Q: The target is nucleoid-associated protein CMJ74_08925 from Planctomycetia: MFKGIGDLAGMLKQAQSMGSRMKEMNEQLSAMRATGNAGGGLVEVEVNGLGEMTRISIDPTLLEKKDLELIEDLVPAATNAALQKAKQQQARTMQDLAGGMDIPGLSDAINSLGDPSGNVPPASES

The starting minibinder is: SDLESYLPKDMSPEERGQGFAEFTTERAQQQGMSDEEIIESLENEARNSKRPEMRKAMLEMAKALQ

Here is the predicted structure of the unmutated complex.
């Protein structure tokens, strides 16, 4: 039951504003770069804030050793290091953009879901 | 210190793992990484390695830096 056209228009405007802010955040995350390395820099991986790999660099000395298993060990290590740094930068960016509000609200929501939903008393009349 | 001096061809797998862990650590120190950053890197490499000699060597080196 709609209470009026103004209520619907207000809700649509809020939804559009949220969509616009999410698009801007997505663009900022896509522009971020984080690097991880393994083997003391023999493999270096670059990712963006969306978790996409943008570059990999493998030191040519690894090719001369013909040790494929070493390369296969180092690439995941460098990739995961880059992704972990990207997660840290993502969290800082989200805090800065929202003035630090997103994480406290999320924590409160998670706590609320854990407490009242699991232990809600039987329905009382009213 | 280059990779060749740490990984001679005729070493056992355990000796190669130890040599690589030493190489990785020295290279990271030359790049200005702190001991804490190097420990984290070694532990990450151990978690992602499928070779037990490499995992052992990386973790032993990390412990030695603590």

A: All structures and binding outcomes here are computational estimates, and none has been measured.

Q: Claim: the Asn44Ser variant binds better than the starting design. Agree or disagree?

A: Disagree; it is predicted to bind worse. Asn44, in the binder's second helix, hydrogen-bonds to the backbone of target Ala77. Serine only grazes that residue, probably being too short. The start remains the working design.

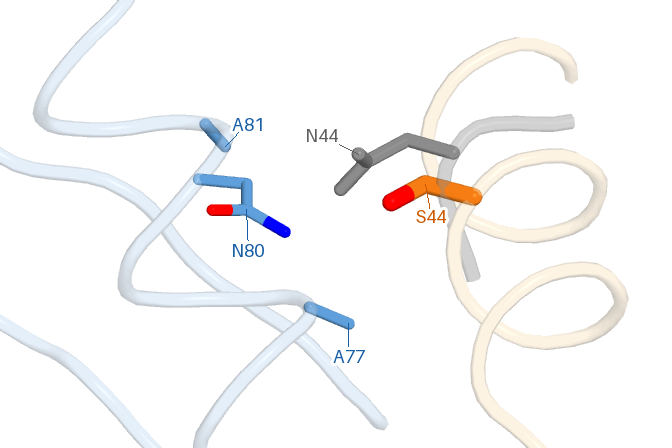
Asn44Ser near target Ala77, Asn80 and Ala81, with the old side chain gray, the new one orange and target residues blue. In every panel, a dashed line is a polar contact in that particular model; the discussion ignores those that don't recur across predictions.

Q: Is Arg51Trp likely to strengthen binding?

A: Yes, likely. This binder loop position gives up salt bridges to target Asp67, Glu69 and Asp73 but still lies against Glu69, while binder Asn48 gains contact with target Asn80. A broad ring may be worth more here than exposed charge pairs. Trp51 joins the working design.

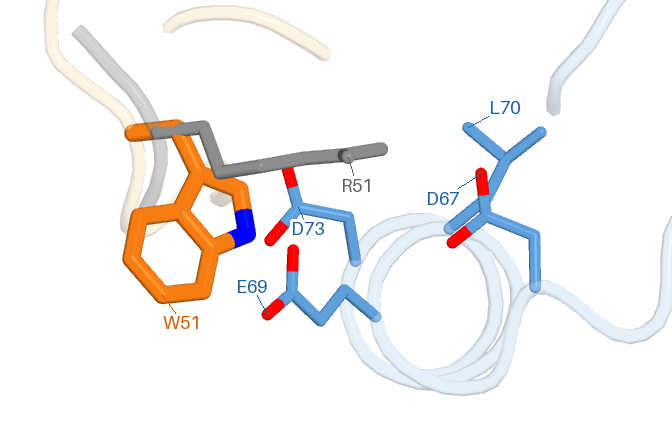
Arg51Trp near target Asp67, Glu69, Leu70 and Asp73.

Q: Is the binder worse after Leu3Ser/Thr24Leu?

A: Yes, it is predicted to be far worse, and both are dropped. Leu3, in the binder's opening loop, rests against target Thr61 and Lys65, and first-helix Thr24 against target Gly39. The variant cannot be placed reliably, so lost hydrophobic contact and crowding are only guesses.

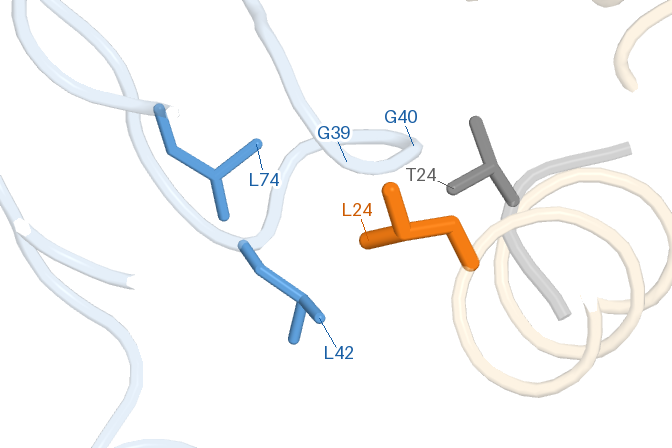
Thr24Leu near target Gly39, Gly40, Leu42 and Leu74.

Q: Claim: Glu26Gln/Glu45Met beats the working design. Agree or disagree?

A: Disagree; the prediction is about equal, so neither stays. First-helix position 26 has no consistent contact either way. In the second helix, Met45 still meets target Ala38 but loses glutamate's hydrogen bond to the target's Gly39 backbone. Elsewhere, binder Lys50 gains a salt bridge to target Glu72, while binder Glu4 nears the like-charged target Glu64. These effects may cancel.

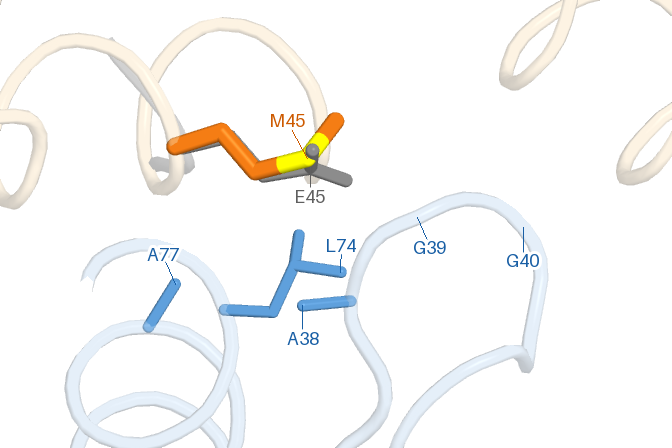
Glu45Met near target Ala38, Gly39, Gly40, Leu74 and Ala77.

Q: Is Glu4Asp likely to strengthen binding?

A: Yes, that is the prediction. In the working design's opening loop, Glu4 only brushes target Lys65, whereas Asp4 forms a salt bridge with it. The shorter side chain seems to position the charge better. Asp4 is carried forward.

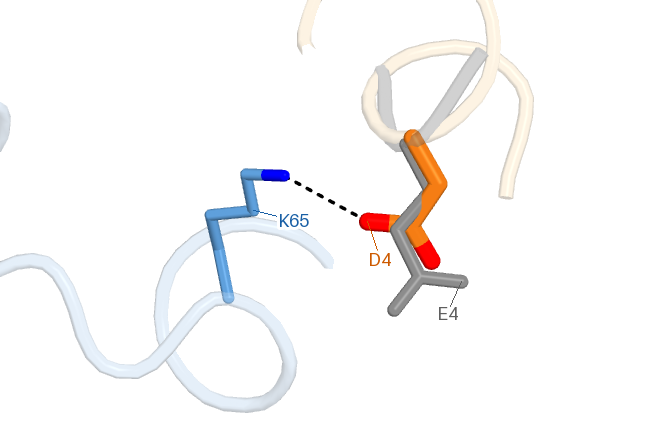
Glu4Asp beside target Lys65.

Q: Does Leu7Ile/Phe23Leu make a worse binder?

A: Yes, it is predicted to bind worse, and is set aside. In the opening loop, Ile7 preserves leucine's backbone hydrogen bond and contact with target Lys65. First-helix Leu23 loses phenylalanine's contact with target Leu42. That loss is the likelier cause, though neither mutation is isolated.

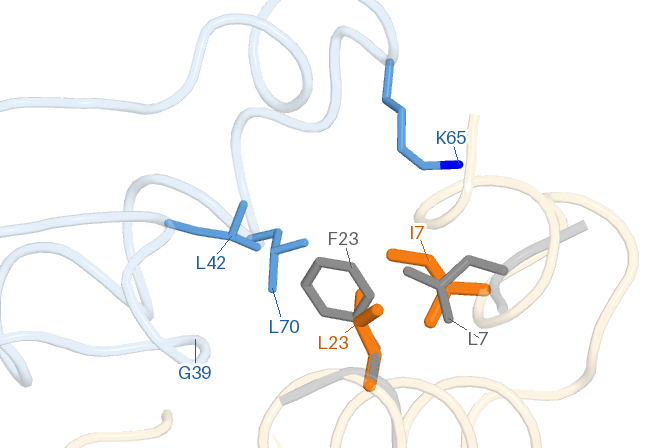
Leu7Ile/Phe23Leu near target Gly39, Leu42, Lys65 and Leu70.

Q: Claim: Asn48Trp improves on the working design. Agree or disagree?

A: Disagree; it is computed to be about equal. Second-helix Asn48 touches target Pro76 and Ala77 and hydrogen-bonds to target Asn80. Tryptophan covers the same residues without that bond, apparently an even trade. Asn48 stays.

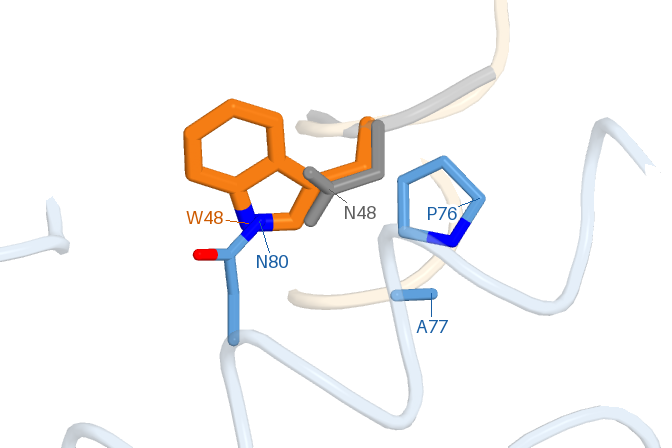
Asn48Trp near target Pro76, Ala77 and Asn80.

Q: Is Leu7Met/Ser41Gln likely to strengthen binding?

A: No, it probably weakens it, and neither is kept. Met7 retains the backbone hydrogen bond to target Lys65, but its side chain moves from Lys65 to target Leu70. Second-helix position 41 exchanges a faint contact with target Asn37 for faint ones with target Ala38, Gly39 and Gly40. The contacts offer no clear explanation.

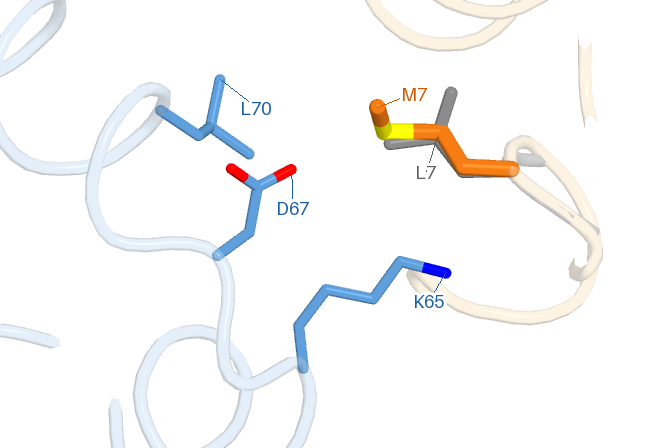
Leu7Met near target Lys65, Asp67 and Leu70.

Q: Is the binder worse after Phe20Leu?

A: Yes, in the prediction. From the first helix, Phe20 spans a hydrophobic patch of target Gly39, Leu42, Leu70 and Leu74. Leucine reaches only Leu70, suggesting that the patch needs the larger ring. Phe20 stays.

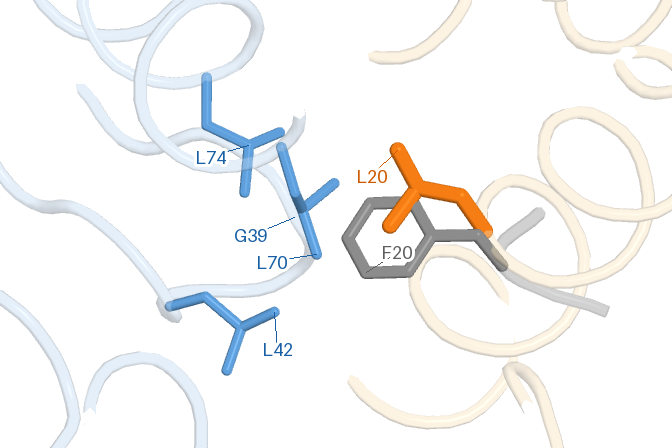
Phe20Leu near target Gly39, Leu42, Leu70 and Leu74.

Q: Claim: Leu7Met alone beats the working design. Agree or disagree?

A: Disagree; predicted binding is about equal, so Leu7 stays. Methionine again keeps the backbone bond to target Lys65 and shifts onto target Leu70. The earlier decline therefore seems to involve Ser41Gln, at least alongside Met7.

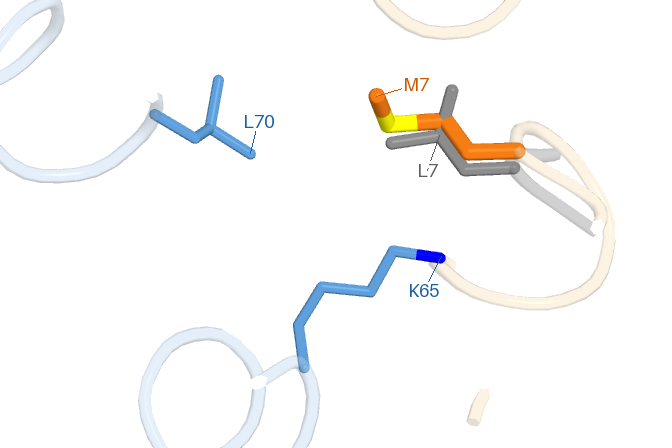
Leu7Met near target Lys65 and Leu70.

Q: Is Asn44Tyr/Met54Trp likely to strengthen binding?

A: No, it probably weakens it greatly, and both are discarded. Tyr44 spreads over target Ala77, Asn80, Ala81 and Gln84, trading the hydrogen bond to Ala77's backbone for one to Gln84. Third-helix Met54 skims target Leu70 and Asp73, and Trp54 only Asp73. Binder Gln31 also loses its bond to the target's Gly40 backbone. The lost backbone bonds may outweigh the added surface, but either mutation could be responsible.

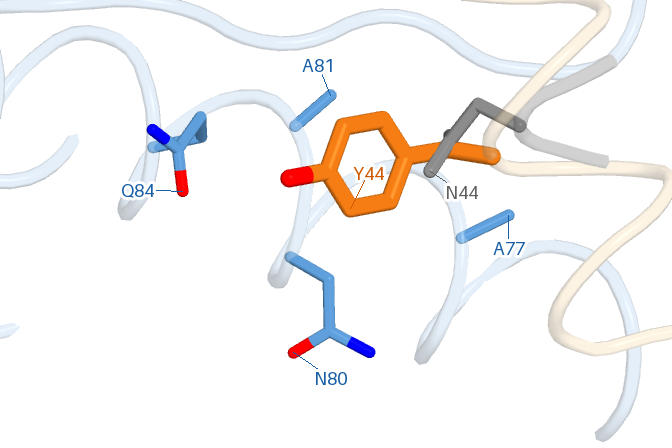
Asn44Tyr near target Ala77, Asn80, Ala81 and Gln84.

Q: Does Leu7Trp/Glu45Ile make a worse binder?

A: Yes, far worse by prediction, so neither is adopted. Trp7 leaves target Lys65, backbone bond included, and hydrogen-bonds to target Asp67. Ile45 abandons target Ala38 and Gly39 for target Leu74. Small gains elsewhere apparently cannot compensate. The earlier Met45 variant tolerated losing the Gly39 bond, so that alone is an unlikely explanation.

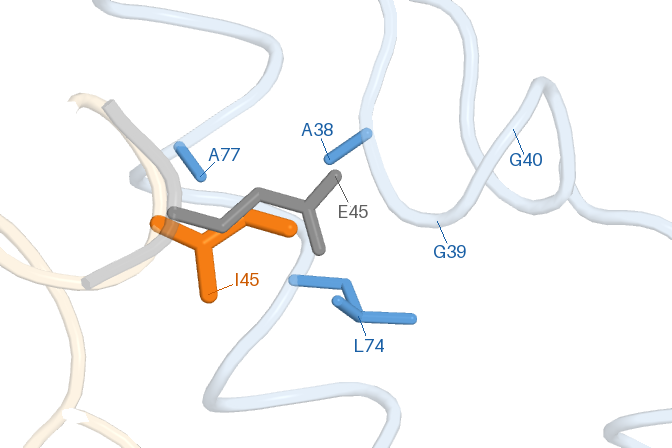
Glu45Ile near target Ala38, Gly39, Gly40, Leu74 and Ala77.

Q: Claim: Arg16Ser/Glu45Asn is the better binder. Agree or disagree?

A: Disagree; it is predicted to bind far worse and is dropped. Beforehand, first-helix Arg16 lightly touches target Asp67, and Glu45 meets target Ala38 and Gly39. Both side chains become shorter and uncharged, but without a dependable modelled complex the cause is unresolved.

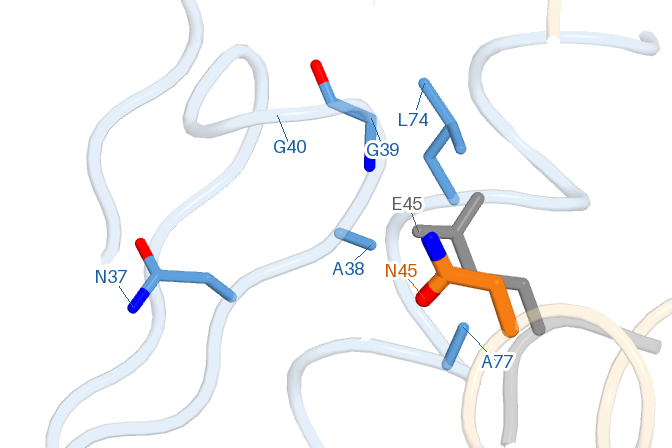
Glu45Asn near target Asn37, Ala38, Gly39, Gly40, Leu74 and Ala77.

Q: Is Ser41Gln/Asn48Trp likely to strengthen binding?

A: Yes, likely, and both enter the working design. Where serine hardly reaches target Asn37, Gln41 now lies against it and hydrogen-bonds to the target's Gly40 backbone. Trp48 covers target Ala77 and Asn80, giving up the Asn80 hydrogen bond and target Pro76. Trp48 alone looks neutral and Gln41 fares poorly with Met7, so the benefit seems to depend on the combination.

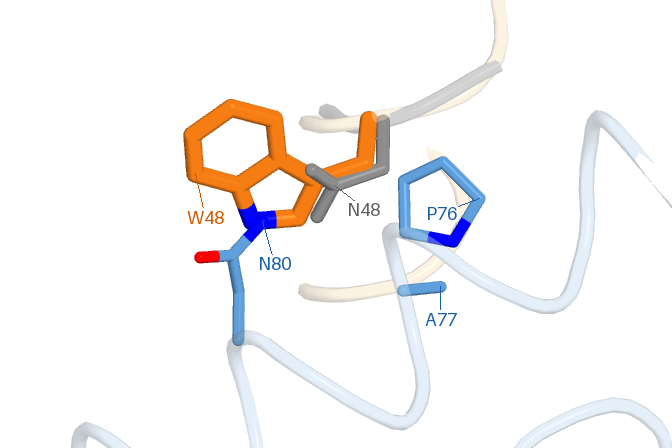
Asn48Trp near target Pro76, Ala77 and Asn80.

Q: Is the binder worse after Arg16Tyr?

A: Yes, it is predicted to be far worse. In the current working design, Arg16 forms a salt bridge with target Asp67; tyrosine merely grazes target Leu70. Binder Leu3, Asp4 and Leu7 also lose interactions with target Lys65, despite new contacts elsewhere. Arginine may help hold the opening loop in place, and it stays.

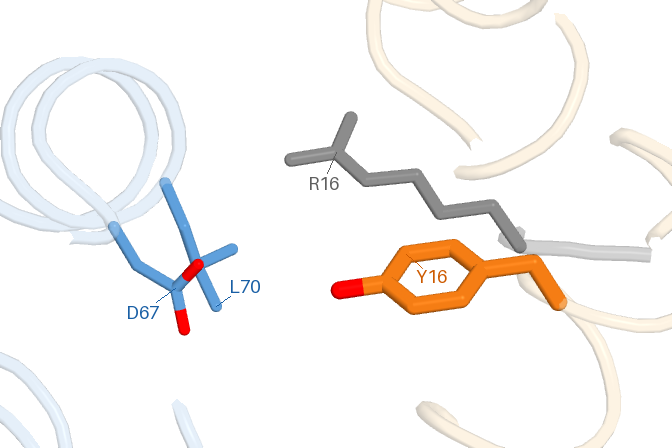
Arg16Tyr near target Asp67 and Leu70.

Q: Claim: Leu3Tyr beats the working design. Agree or disagree?

A: Disagree; predicted binding is far worse, so Leu3 stays. Tyrosine extends leucine's contact with target Lys65 to target Thr61 and Leu62, and hydrogen-bonds to Thr61's backbone. Binder Thr24 gains bonds to target Gly39 and Gly40, but binder Leu7 and Gln41 lose theirs to target Lys65 and Gly40, respectively. The bulkier ring may shift the whole fit.

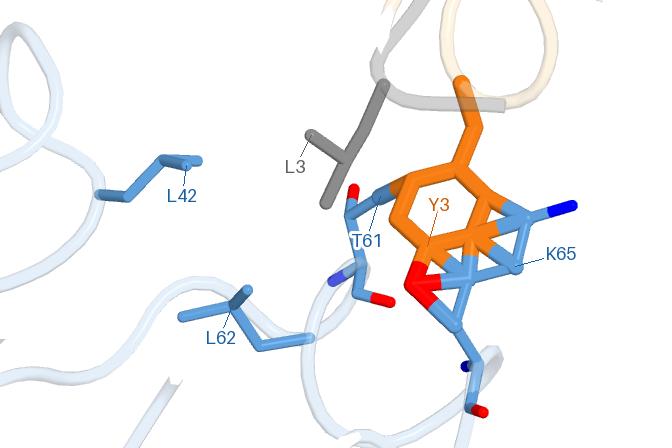
Leu3Tyr near target Leu42, Thr61, Leu62 and Lys65.

Q: Is Arg27Met likely to strengthen binding?

A: No, it probably weakens it greatly. First-helix Arg27 touches target Gly40 and Leu42, hydrogen-bonds to Gly40's backbone and forms a salt bridge with target Asp59. Methionine only rests against Gly40, and binder Gln41 loses its bond there too. The site appears to need arginine's charged, hydrogen-bonding tip, so Arg27 stays.

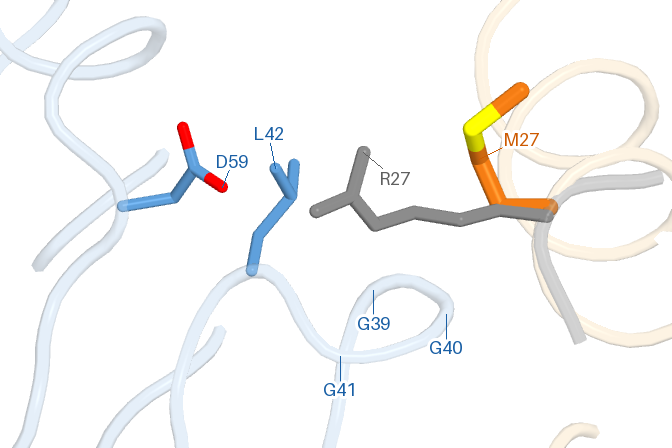
Arg27Met near target Gly39, Gly40, Gly41, Leu42 and Asp59.

Q: Which design is best overall?

A: The one carrying Glu4Asp/Ser41Gln/Asn48Trp/Arg51Trp, which has a confidently modelled interface and is predicted to bind far better than the start: SDLDSYLPKDMSPEERGQGFAEFTTERAQQQGMSDEEIIEQLENEARWSKWPEMRKAMLEMAKALQ

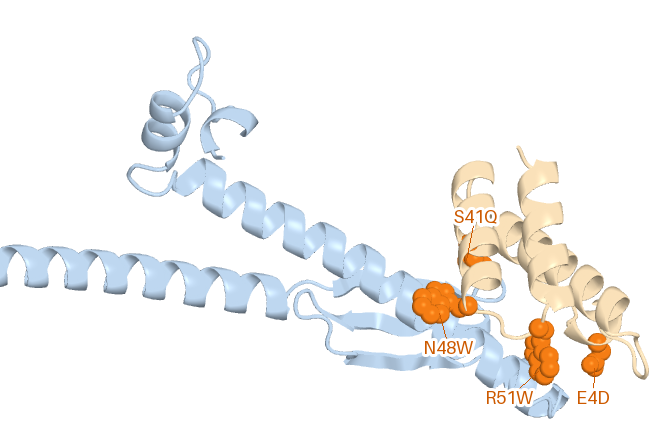
The final complex, with the target pale blue, the binder pale orange and side chains that differ from the start as orange spheres.

Q: What does this target want from a binder?

A: The predictions favor aromatic Phe20, and probably Phe23, on the hydrophobic patch around target Leu42. They favor long polar side chains at the target's glycine loop: Arg27, Gln31 and Gln41 all bond to Gly40's backbone, with Arg27 also reaching target Asp59. Target Lys65 suits a short acid at binder position 4 between Leu3 and Leu7, and target Asp67 suits Arg16. Along the target helix from Glu69 to Asn80, they favor Trp51, Asn44 for its backbone bond, and Trp48 when paired with Gln41.

They disfavor shrinking binder residues 20 or 44, removing the arginines at 16 or 27, and putting tyrosine at 3. Extra contact tends not to pay when it displaces existing backbone hydrogen bonds.